# Antibody Fv design against a Rhizobium phage tail assembly protein

Target, a phage tail assembly protein from Rhizobium: MTEVVRLTLSKPVTHNEIAYSDLTFREATVGDFMAGDQFKGEISQNVAVLSAISDVPIPAFKKICAADYRRILDATKDILGNA

Starting Fv, with each chain numbered sequentially: VH: QVQLVQSGAEVKKPGSSVKVSCKASGYTFTDYNMHWVRQAPGQGLEWIGYILILGGIAEYNQKFKDKATITADESTNTAYMELSSLRSEDTAVYYCARSTGPFHYWGQGTLVTVSS VL: DIQMTQSPSTLSASVGDRVTITCSASSSTTTVHWYQQKPGKAPKLLIYTISKLLSGVPARFSGSGSGTEFTLTISSLQPDDFATYYCHQTYDGITTFGQGTKVEVK

Predicted starting complex, target first:
Amino acid sequence: MTEVVRLTLSKPVTHNEIAYSDLTFREATVGDFMAGDQFKGEISQNVAVLSAISDVPIPAFKKICAADYRRILDATKDILGNA
Amino acid sequence: QVQLVQSGAEVKKPGSSVKVSCKASGYTFTDYNMHWVRQAPGQGLEWIGYILILGGIAEYNQKFKDKATITADESTNTAYMELSSLRSEDTAVYYCARSTGPFHYWGQGTLVTVSS
Amino acid sequence: DIQMTQSPSTLSASVGDRVTITCSASSSTTTVHWYQQKPGKAPKLLIYTISKLLSGVPARFSGSGSGTEFTLTISSLQPDDFATYYCHQTYDGITTFGQGTKVEVK
């Protein structure tokens, strides 16, 4: 088991009766990056990969405020390999 | 409105295979991962694996990696789990469950009975 | 993989009792969920992420814990609560269920 990245949202989001505030991002595999390949555009590609490795569904992830999204990108940059 | 409807019960002979389906409705199929869980008679829940629908990549509990194959068909919003080389120990109810972290939505279960 | 061990395996109780079910993880986790299952039915989510109660689940259910020790508590057992309960961890991407705790009539 590799170390995971944990981050608490400053503004929790709710989707389908599930509240998300404390997120955990596991190490990504090539398979996870293939989920991003379904999209054109850096933000959409990143959200797809981050959704896959956090088990936060894409529609929930889309509700995350921009400031928290930037915090997530900074915290996970090594997992995403500067991609 | 979220529904997961599984295929019907199966009776199979040892050594054969079975493919269980899980048809999803009420949501965007590719937005979520689909998991499979089994429960042998009188026993607890046992996680089999999942598929990342969007990327088409499945991951398995080590116990099941030579037994189960998990796939999905986006055009029909249906996930599948195939079990091979069936033995009597594979007799169980098999569930699909949509992941949102916890498993909030479950299929009704599919009983697979393996007997001579 | 994180292993989840529930105790007790079976619990005999009466209506009105306070019931506590414990789940121990083999290593630290923060993503523990609790399910109720009745015979012939799929499991039903009660509590997610240790202590968050799913909408529509009675307030007599609560969850707590941290590190490796987690509990589900039913403050005053009702007839509808006789069932089997499972803990579930999802911390490391490979998910694990506890073996279950059957709560039955004393």

All structures here, and every gain, loss or lack of change in binding, are computational estimates rather than measurements.

Candidate 1. Heavy-chain N33Y enlarged a CDR-H1 residue that only grazed target D55. Predicted affinity fell. The tyrosine could not be placed reliably, so the cause was uncertain, though it may have been too long for the space beside D55.

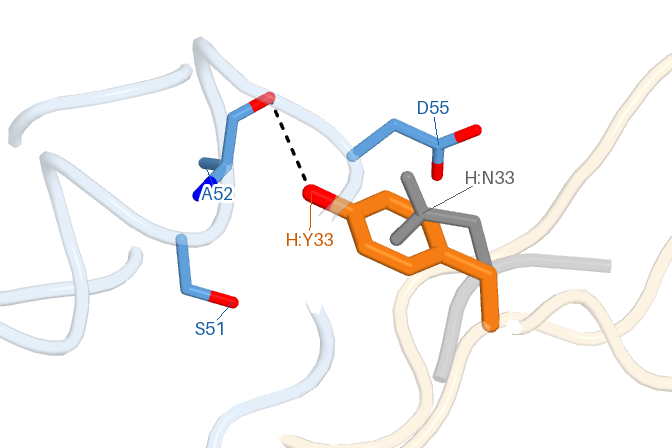
Heavy-chain N33Y near target S51, A52 and D55, with the old side chain gray, the new one orange and target residues blue. Each close-up shows one of several predicted models, with close polar atoms joined by dashes; the text counts only contacts that most of the models share.

Candidate 2. Heavy-chain G101L added a side chain in CDR-H3, where the glycine backbone hydrogen-bonded to target D55. Predicted affinity stayed about level. The leucine lost that bonding and merely brushed target Y20 and D55, while heavy-chain Y32 gained packing on target H15, perhaps in compensation. The starting design remained the running best.

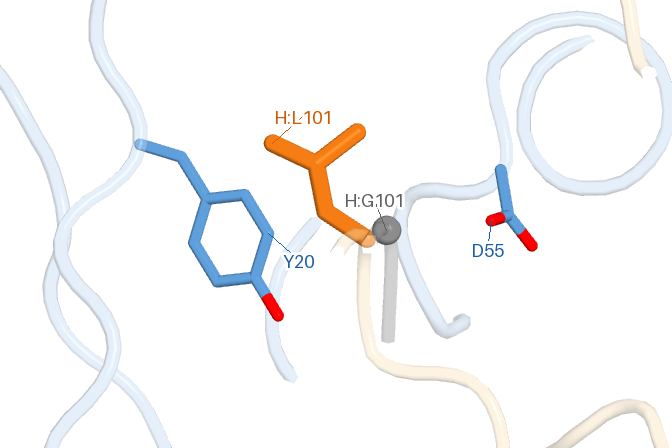
Heavy-chain G101L with target Y20 and D55.

Candidate 3. Light-chain Y91H altered a CDR-L3 residue that rested on target strand residues V4 and R6. The candidate was expected to bind about as well as the running best and was not kept. Histidine retained only the V4 contact, suggesting that packing on R6 contributed little.

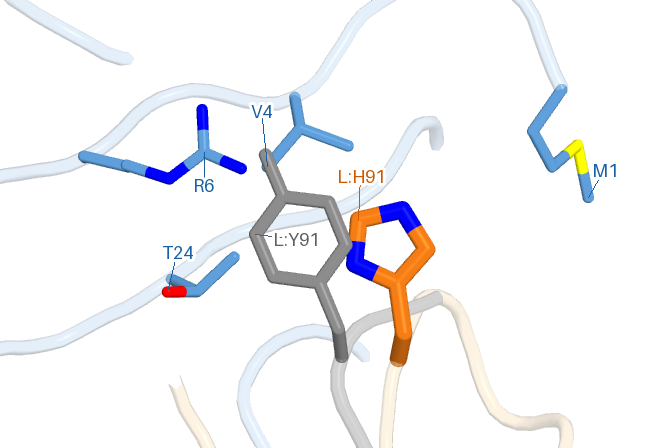
Light-chain Y91H with target V4 and R6.

Candidate 4. Heavy-chain Y50H and S99Y were combined with light-chain Y48R. Heavy-chain Y50 had hydrogen-bonded to target R26, and heavy-chain S99 to target D55. Light-chain Y48, a framework residue, had lain against target I18 and A19 and bonded to the A19 backbone. The combination was predicted to impair binding severely. No dependable pose emerged, and the loss could not be assigned to any one mutation.

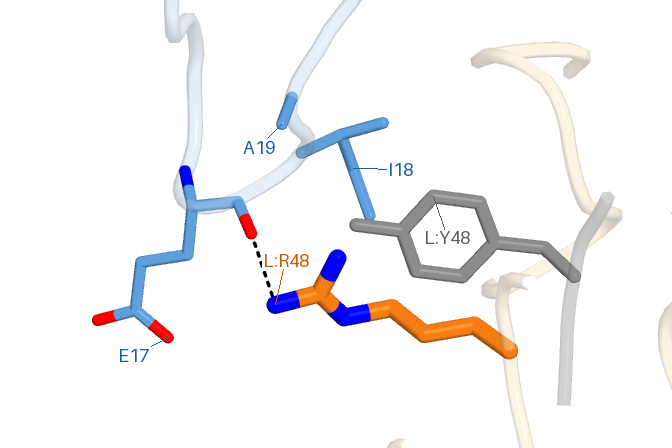
Light-chain Y48R with target E17, I18 and A19.

Candidate 5. Heavy-chain Y32V shortened a CDR-H1 residue that hydrogen-bonded to target H15 and N16 and packed against P57 and P59. Predicted affinity hardly moved, and the tyrosine stayed. Valine touched only target P57, so a modest nonpolar contact apparently sufficed. The lost hydrogen bonds may have been worth little more than bonds to water.

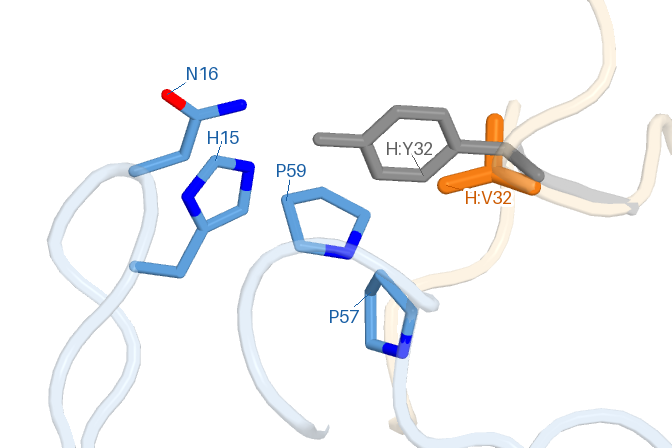
Heavy-chain Y32V with target H15, N16, P57 and P59.

Candidate 6. Light-chain Y48M changed, on its own, the tyrosine lying against target I18 and A19. This candidate was expected to be a much weaker binder. Its pose was too uncertain to read contacts from. A flexible side chain without a hydroxyl may have suited this partly polar edge poorly.

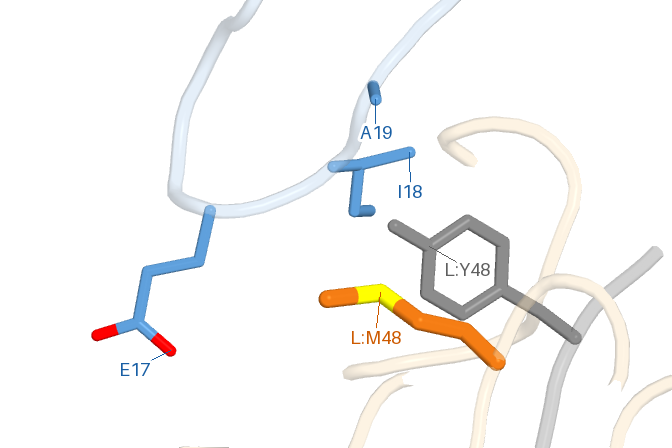
Light-chain Y48M with target E17, I18 and A19.

Candidate 7. Light-chain L54G removed a CDR-L2 side chain that lightly touched target E17 and I18. Predicted affinity fell sharply. No reliable pose was obtained, and such faint original contacts did not explain the drop. The leucine may have supported the shape of its own loop.

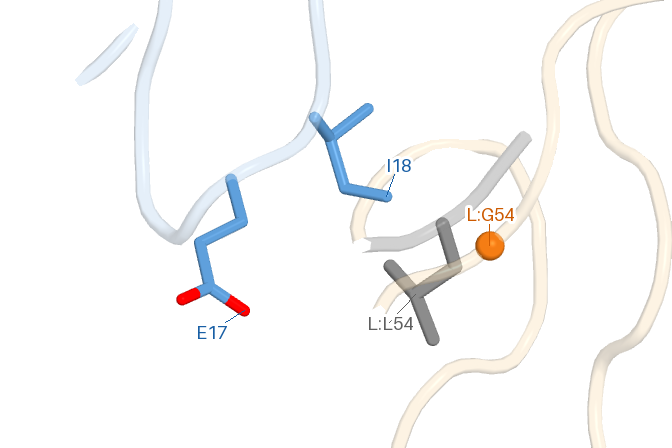
Light-chain L54G with target E17 and I18.

Candidate 8. Light-chain D92A trimmed a CDR-L3 aspartate that had no consistent contact with the target. The mutation was predicted to improve binding, and the candidate became the running best. The alanine packed against target R26 and S54 and bonded to R26 through its backbone, while heavy-chain H104 gained packing on target I18. A small neutral side chain, cheaper to bury than a carboxylate, probably let the loop settle closer.

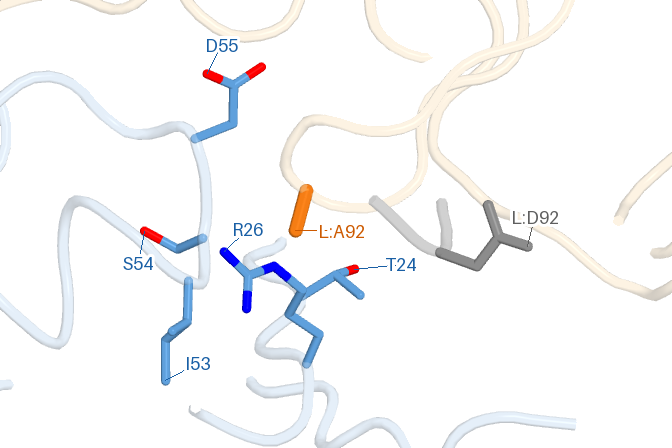
Light-chain D92A with target T24, R26 and S54, the old binder laid onto the new pose.

Candidate 9. Heavy-chain G101K replaced the glycine whose backbone bonded to that of target D55. Predicted affinity fell. Lysine lay against D55 but formed no salt bridge, and the backbone bond disappeared. Since leucine had also lost that bond without a predicted penalty, the likelier cost was a charge left unpaired at the interface.

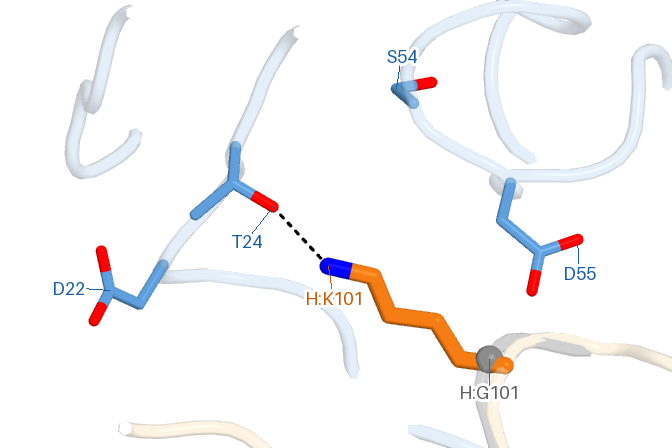
Heavy-chain G101K with target D22, T24, S54 and D55.

Candidate 10. Heavy-chain L52Y put an aromatic ring where a CDR-H2 leucine packed against target helix residue A52. The result was expected to be a weaker binder. Tyrosine reached target A35 as well as A52 and bonded to the A48 backbone, and heavy-chain Y32 gained target H15. However, heavy-chain G101 lost its bond to target D55, and heavy-chain H104 lost target E17 and I18. Accommodating the hydroxyl may have shifted the binder at the expense of CDR-H3.

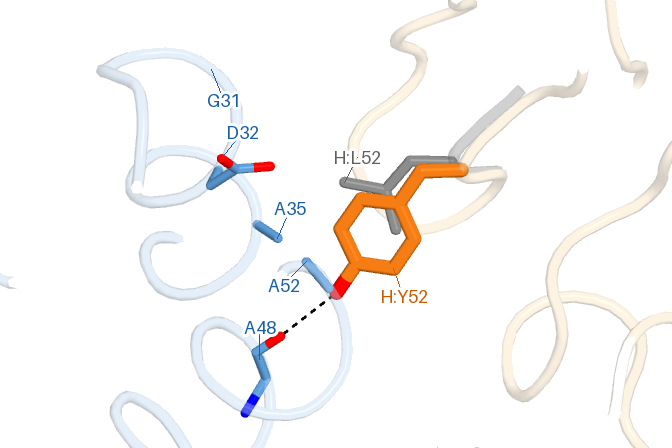
Heavy-chain L52Y with target A35, A48 and A52.

Candidate 11. Light-chain L54R introduced a positive charge where the leucine now packed against target E17. It was predicted to impair binding. Despite the nearby glutamate, arginine made no lasting target contact, and heavy-chain H104 lost its hydrogen bond to E17. Together with the glycine result, this suggested that leucine's nonpolar bulk mattered here.

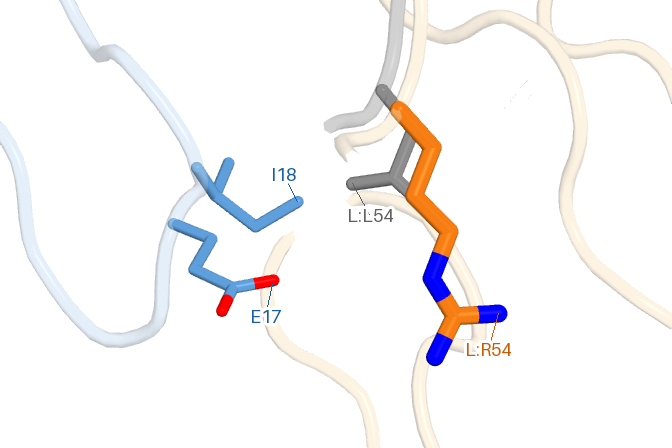
Light-chain L54R with target E17 and I18.

Candidate 12. Light-chain Y48T shortened the tyrosine that covered target I18 and A19 and bonded to the A19 backbone. Predicted affinity was essentially unchanged, and candidate 8 remained the running best. Threonine still packed on I18, and light-chain S55 gained hydrogen bonds to target E17. These perhaps offset the bonds lost from heavy-chain Y32, G101 and H104 to target N16, D55 and E17, respectively. The ring therefore seemed dispensable, although methionine had fared badly in the earlier background.

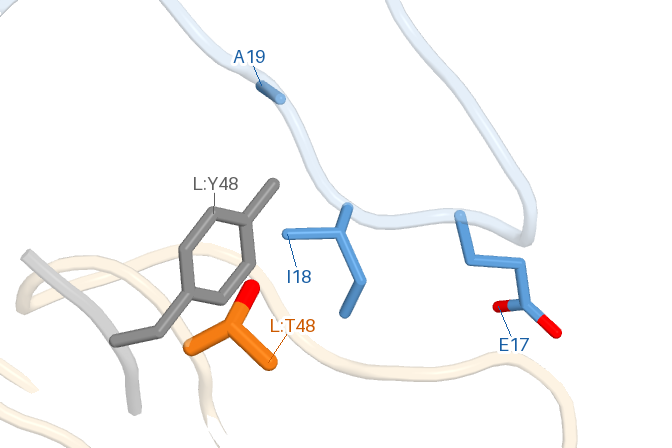
Light-chain Y48T with target E17, I18 and A19.

Candidate 13. Heavy-chain L52F, I57A and H104Q were made together. The leucine had packed on target A52 and the CDR-H2 isoleucine on target G31, while the CDR-H3 histidine had bonded to target E17 and touched I18. Predicted affinity rose, making this the running best. Phenylalanine spread across target helix residues A35, A48, S51, A52 and I58, whereas the alanine and glutamine only skimmed the target. Heavy-chain D31 gained a backbone bond to target I58, heavy-chain H35 bonded to target D55, and heavy-chain Y32 packed on target H15. Heavy-chain L54 lost target A35, heavy-chain G101 lost its D55 bond, and light-chain Y48 stopped packing on target A19. A ring without tyrosine's hydroxyl plausibly suited this largely nonpolar patch, but no variant isolated its contribution.

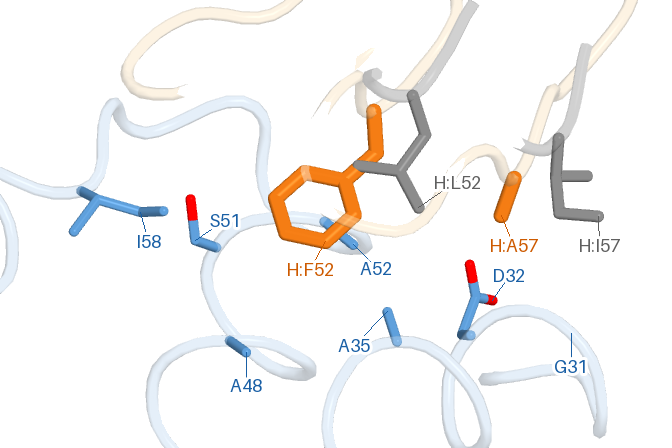
Heavy-chain L52F and I57A with target G31, D32, A35, A48, S51, A52 and I58.

Candidate 14. Heavy-chain G55Y was joined by light-chain T30Y and Y91F. The CDR-H2 glycine had grazed target A35 and Q38, and the CDR-L1 threonine had bonded to target D22. Light-chain Y91 had packed on target V4, R6 and T24 and bonded to R6. This candidate was expected to be a far weaker binder. All the new rings found contacts: heavy-chain Y55 with target A35 and Q38, light-chain Y30 with target R6, and light-chain F91 with target V4, T24, F25 and R26. Heavy-chain Q104 also engaged target N16 and I18. Yet the bonds to D22 and R6 vanished, as did those from heavy-chain D31, H35 and Y50 to target I58, D55 and R26. The combined bulk may have pushed polar partners apart, though no single mutation could be blamed.

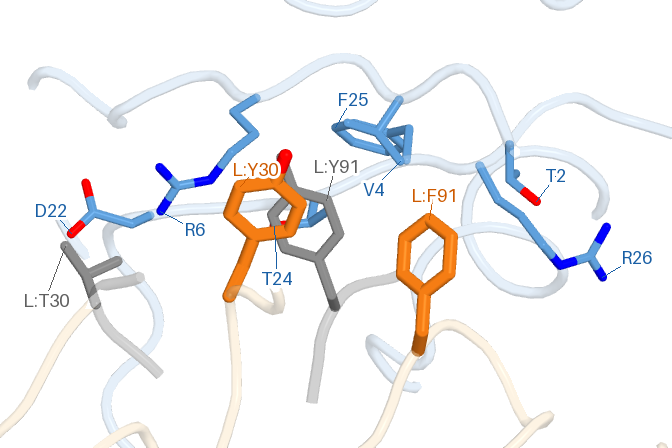
Light-chain Y91F and T30Y with target V4, R6, D22, T24, F25 and R26.

Candidate 15. Heavy-chain N33H replaced an asparagine that by now packed against target D55 and hydrogen-bonded to it. Predicted affinity rose greatly, and the candidate became the running best. Histidine kept both interactions, packed on target A52 and bonded to its backbone, a bond that heavy-chain Y50 gave up. Heavy-chain D31 and L54 gained packing on target I58 and A35, and heavy-chain Q104 bonded to the target N16 backbone. Heavy-chain Y32 and F52 lost packing on target H15 and A48. The compact polar ring probably bridged the helix and the D55 loop in a space that the larger tyrosine, tried in the starting design, could not use.

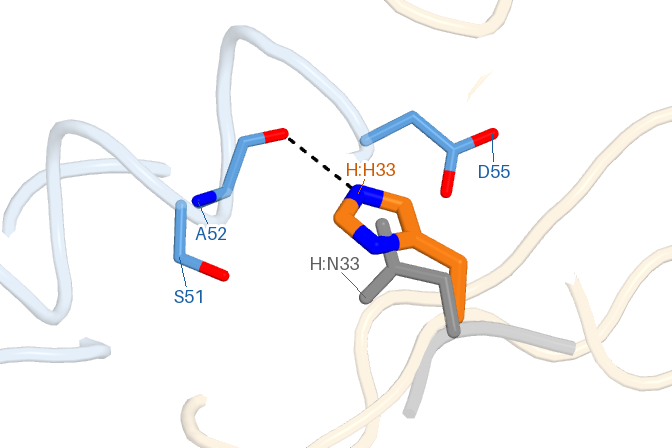
Heavy-chain N33H with target S51, A52 and D55.

Candidate 15 was the best design overall, carrying heavy-chain N33H, L52F, I57A and H104Q with light-chain D92A. Its interface was modelled with confidence, and it was expected to be a much stronger binder than the starting Fv.

Final sequence: VH: QVQLVQSGAEVKKPGSSVKVSCKASGYTFTDYHMHWVRQAPGQGLEWIGYIFILGGAAEYNQKFKDKATITADESTNTAYMELSSLRSEDTAVYYCARSTGPFQYWGQGTLVTVSS VL: DIQMTQSPSTLSASVGDRVTITCSASSSTTTVHWYQQKPGKAPKLLIYTISKLLSGVPARFSGSGSGTEFTLTISSLQPDDFATYYCHQTYAGITTFGQGTKVEVK

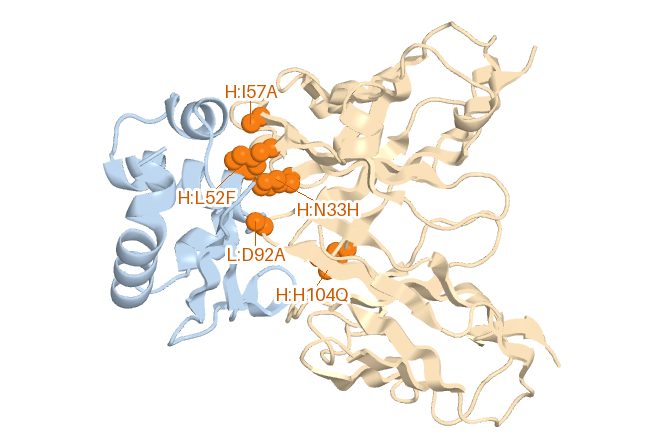
The final complex, with the target pale blue, the binder pale orange and side chains that differ from the start as orange spheres.

The predictions favored a binder that surrounded target D55 with compact hydrogen-bonding side chains, here heavy-chain H33, H35 and S99, with H33 also reaching target A52. The neighboring helical patch of target A35, S51, A52 and I58 appeared to suit a nonpolar ring at heavy-chain 52, although phenylalanine was tried only alongside other mutations. Near target R26, a small neutral residue was favored at light-chain 92, while heavy-chain Y50 and E59 supplied a hydrogen bond and a salt bridge. The target E17 to A19 edge was best served by leucine at light-chain 54 and tyrosine or threonine at light-chain 48.

Heavy-chain 32 tolerated valine, heavy-chain 101 leucine and light-chain 91 histidine, all without predicted gain. The predictions argued against tyrosine at heavy-chain 33 or 52, methionine at light-chain 48 and glycine at light-chain 54. They also disfavored long cationic side chains at heavy-chain 101 and light-chain 54, despite the acidic target residues nearby, and added aromatic packing that came at the cost of existing hydrogen bonds.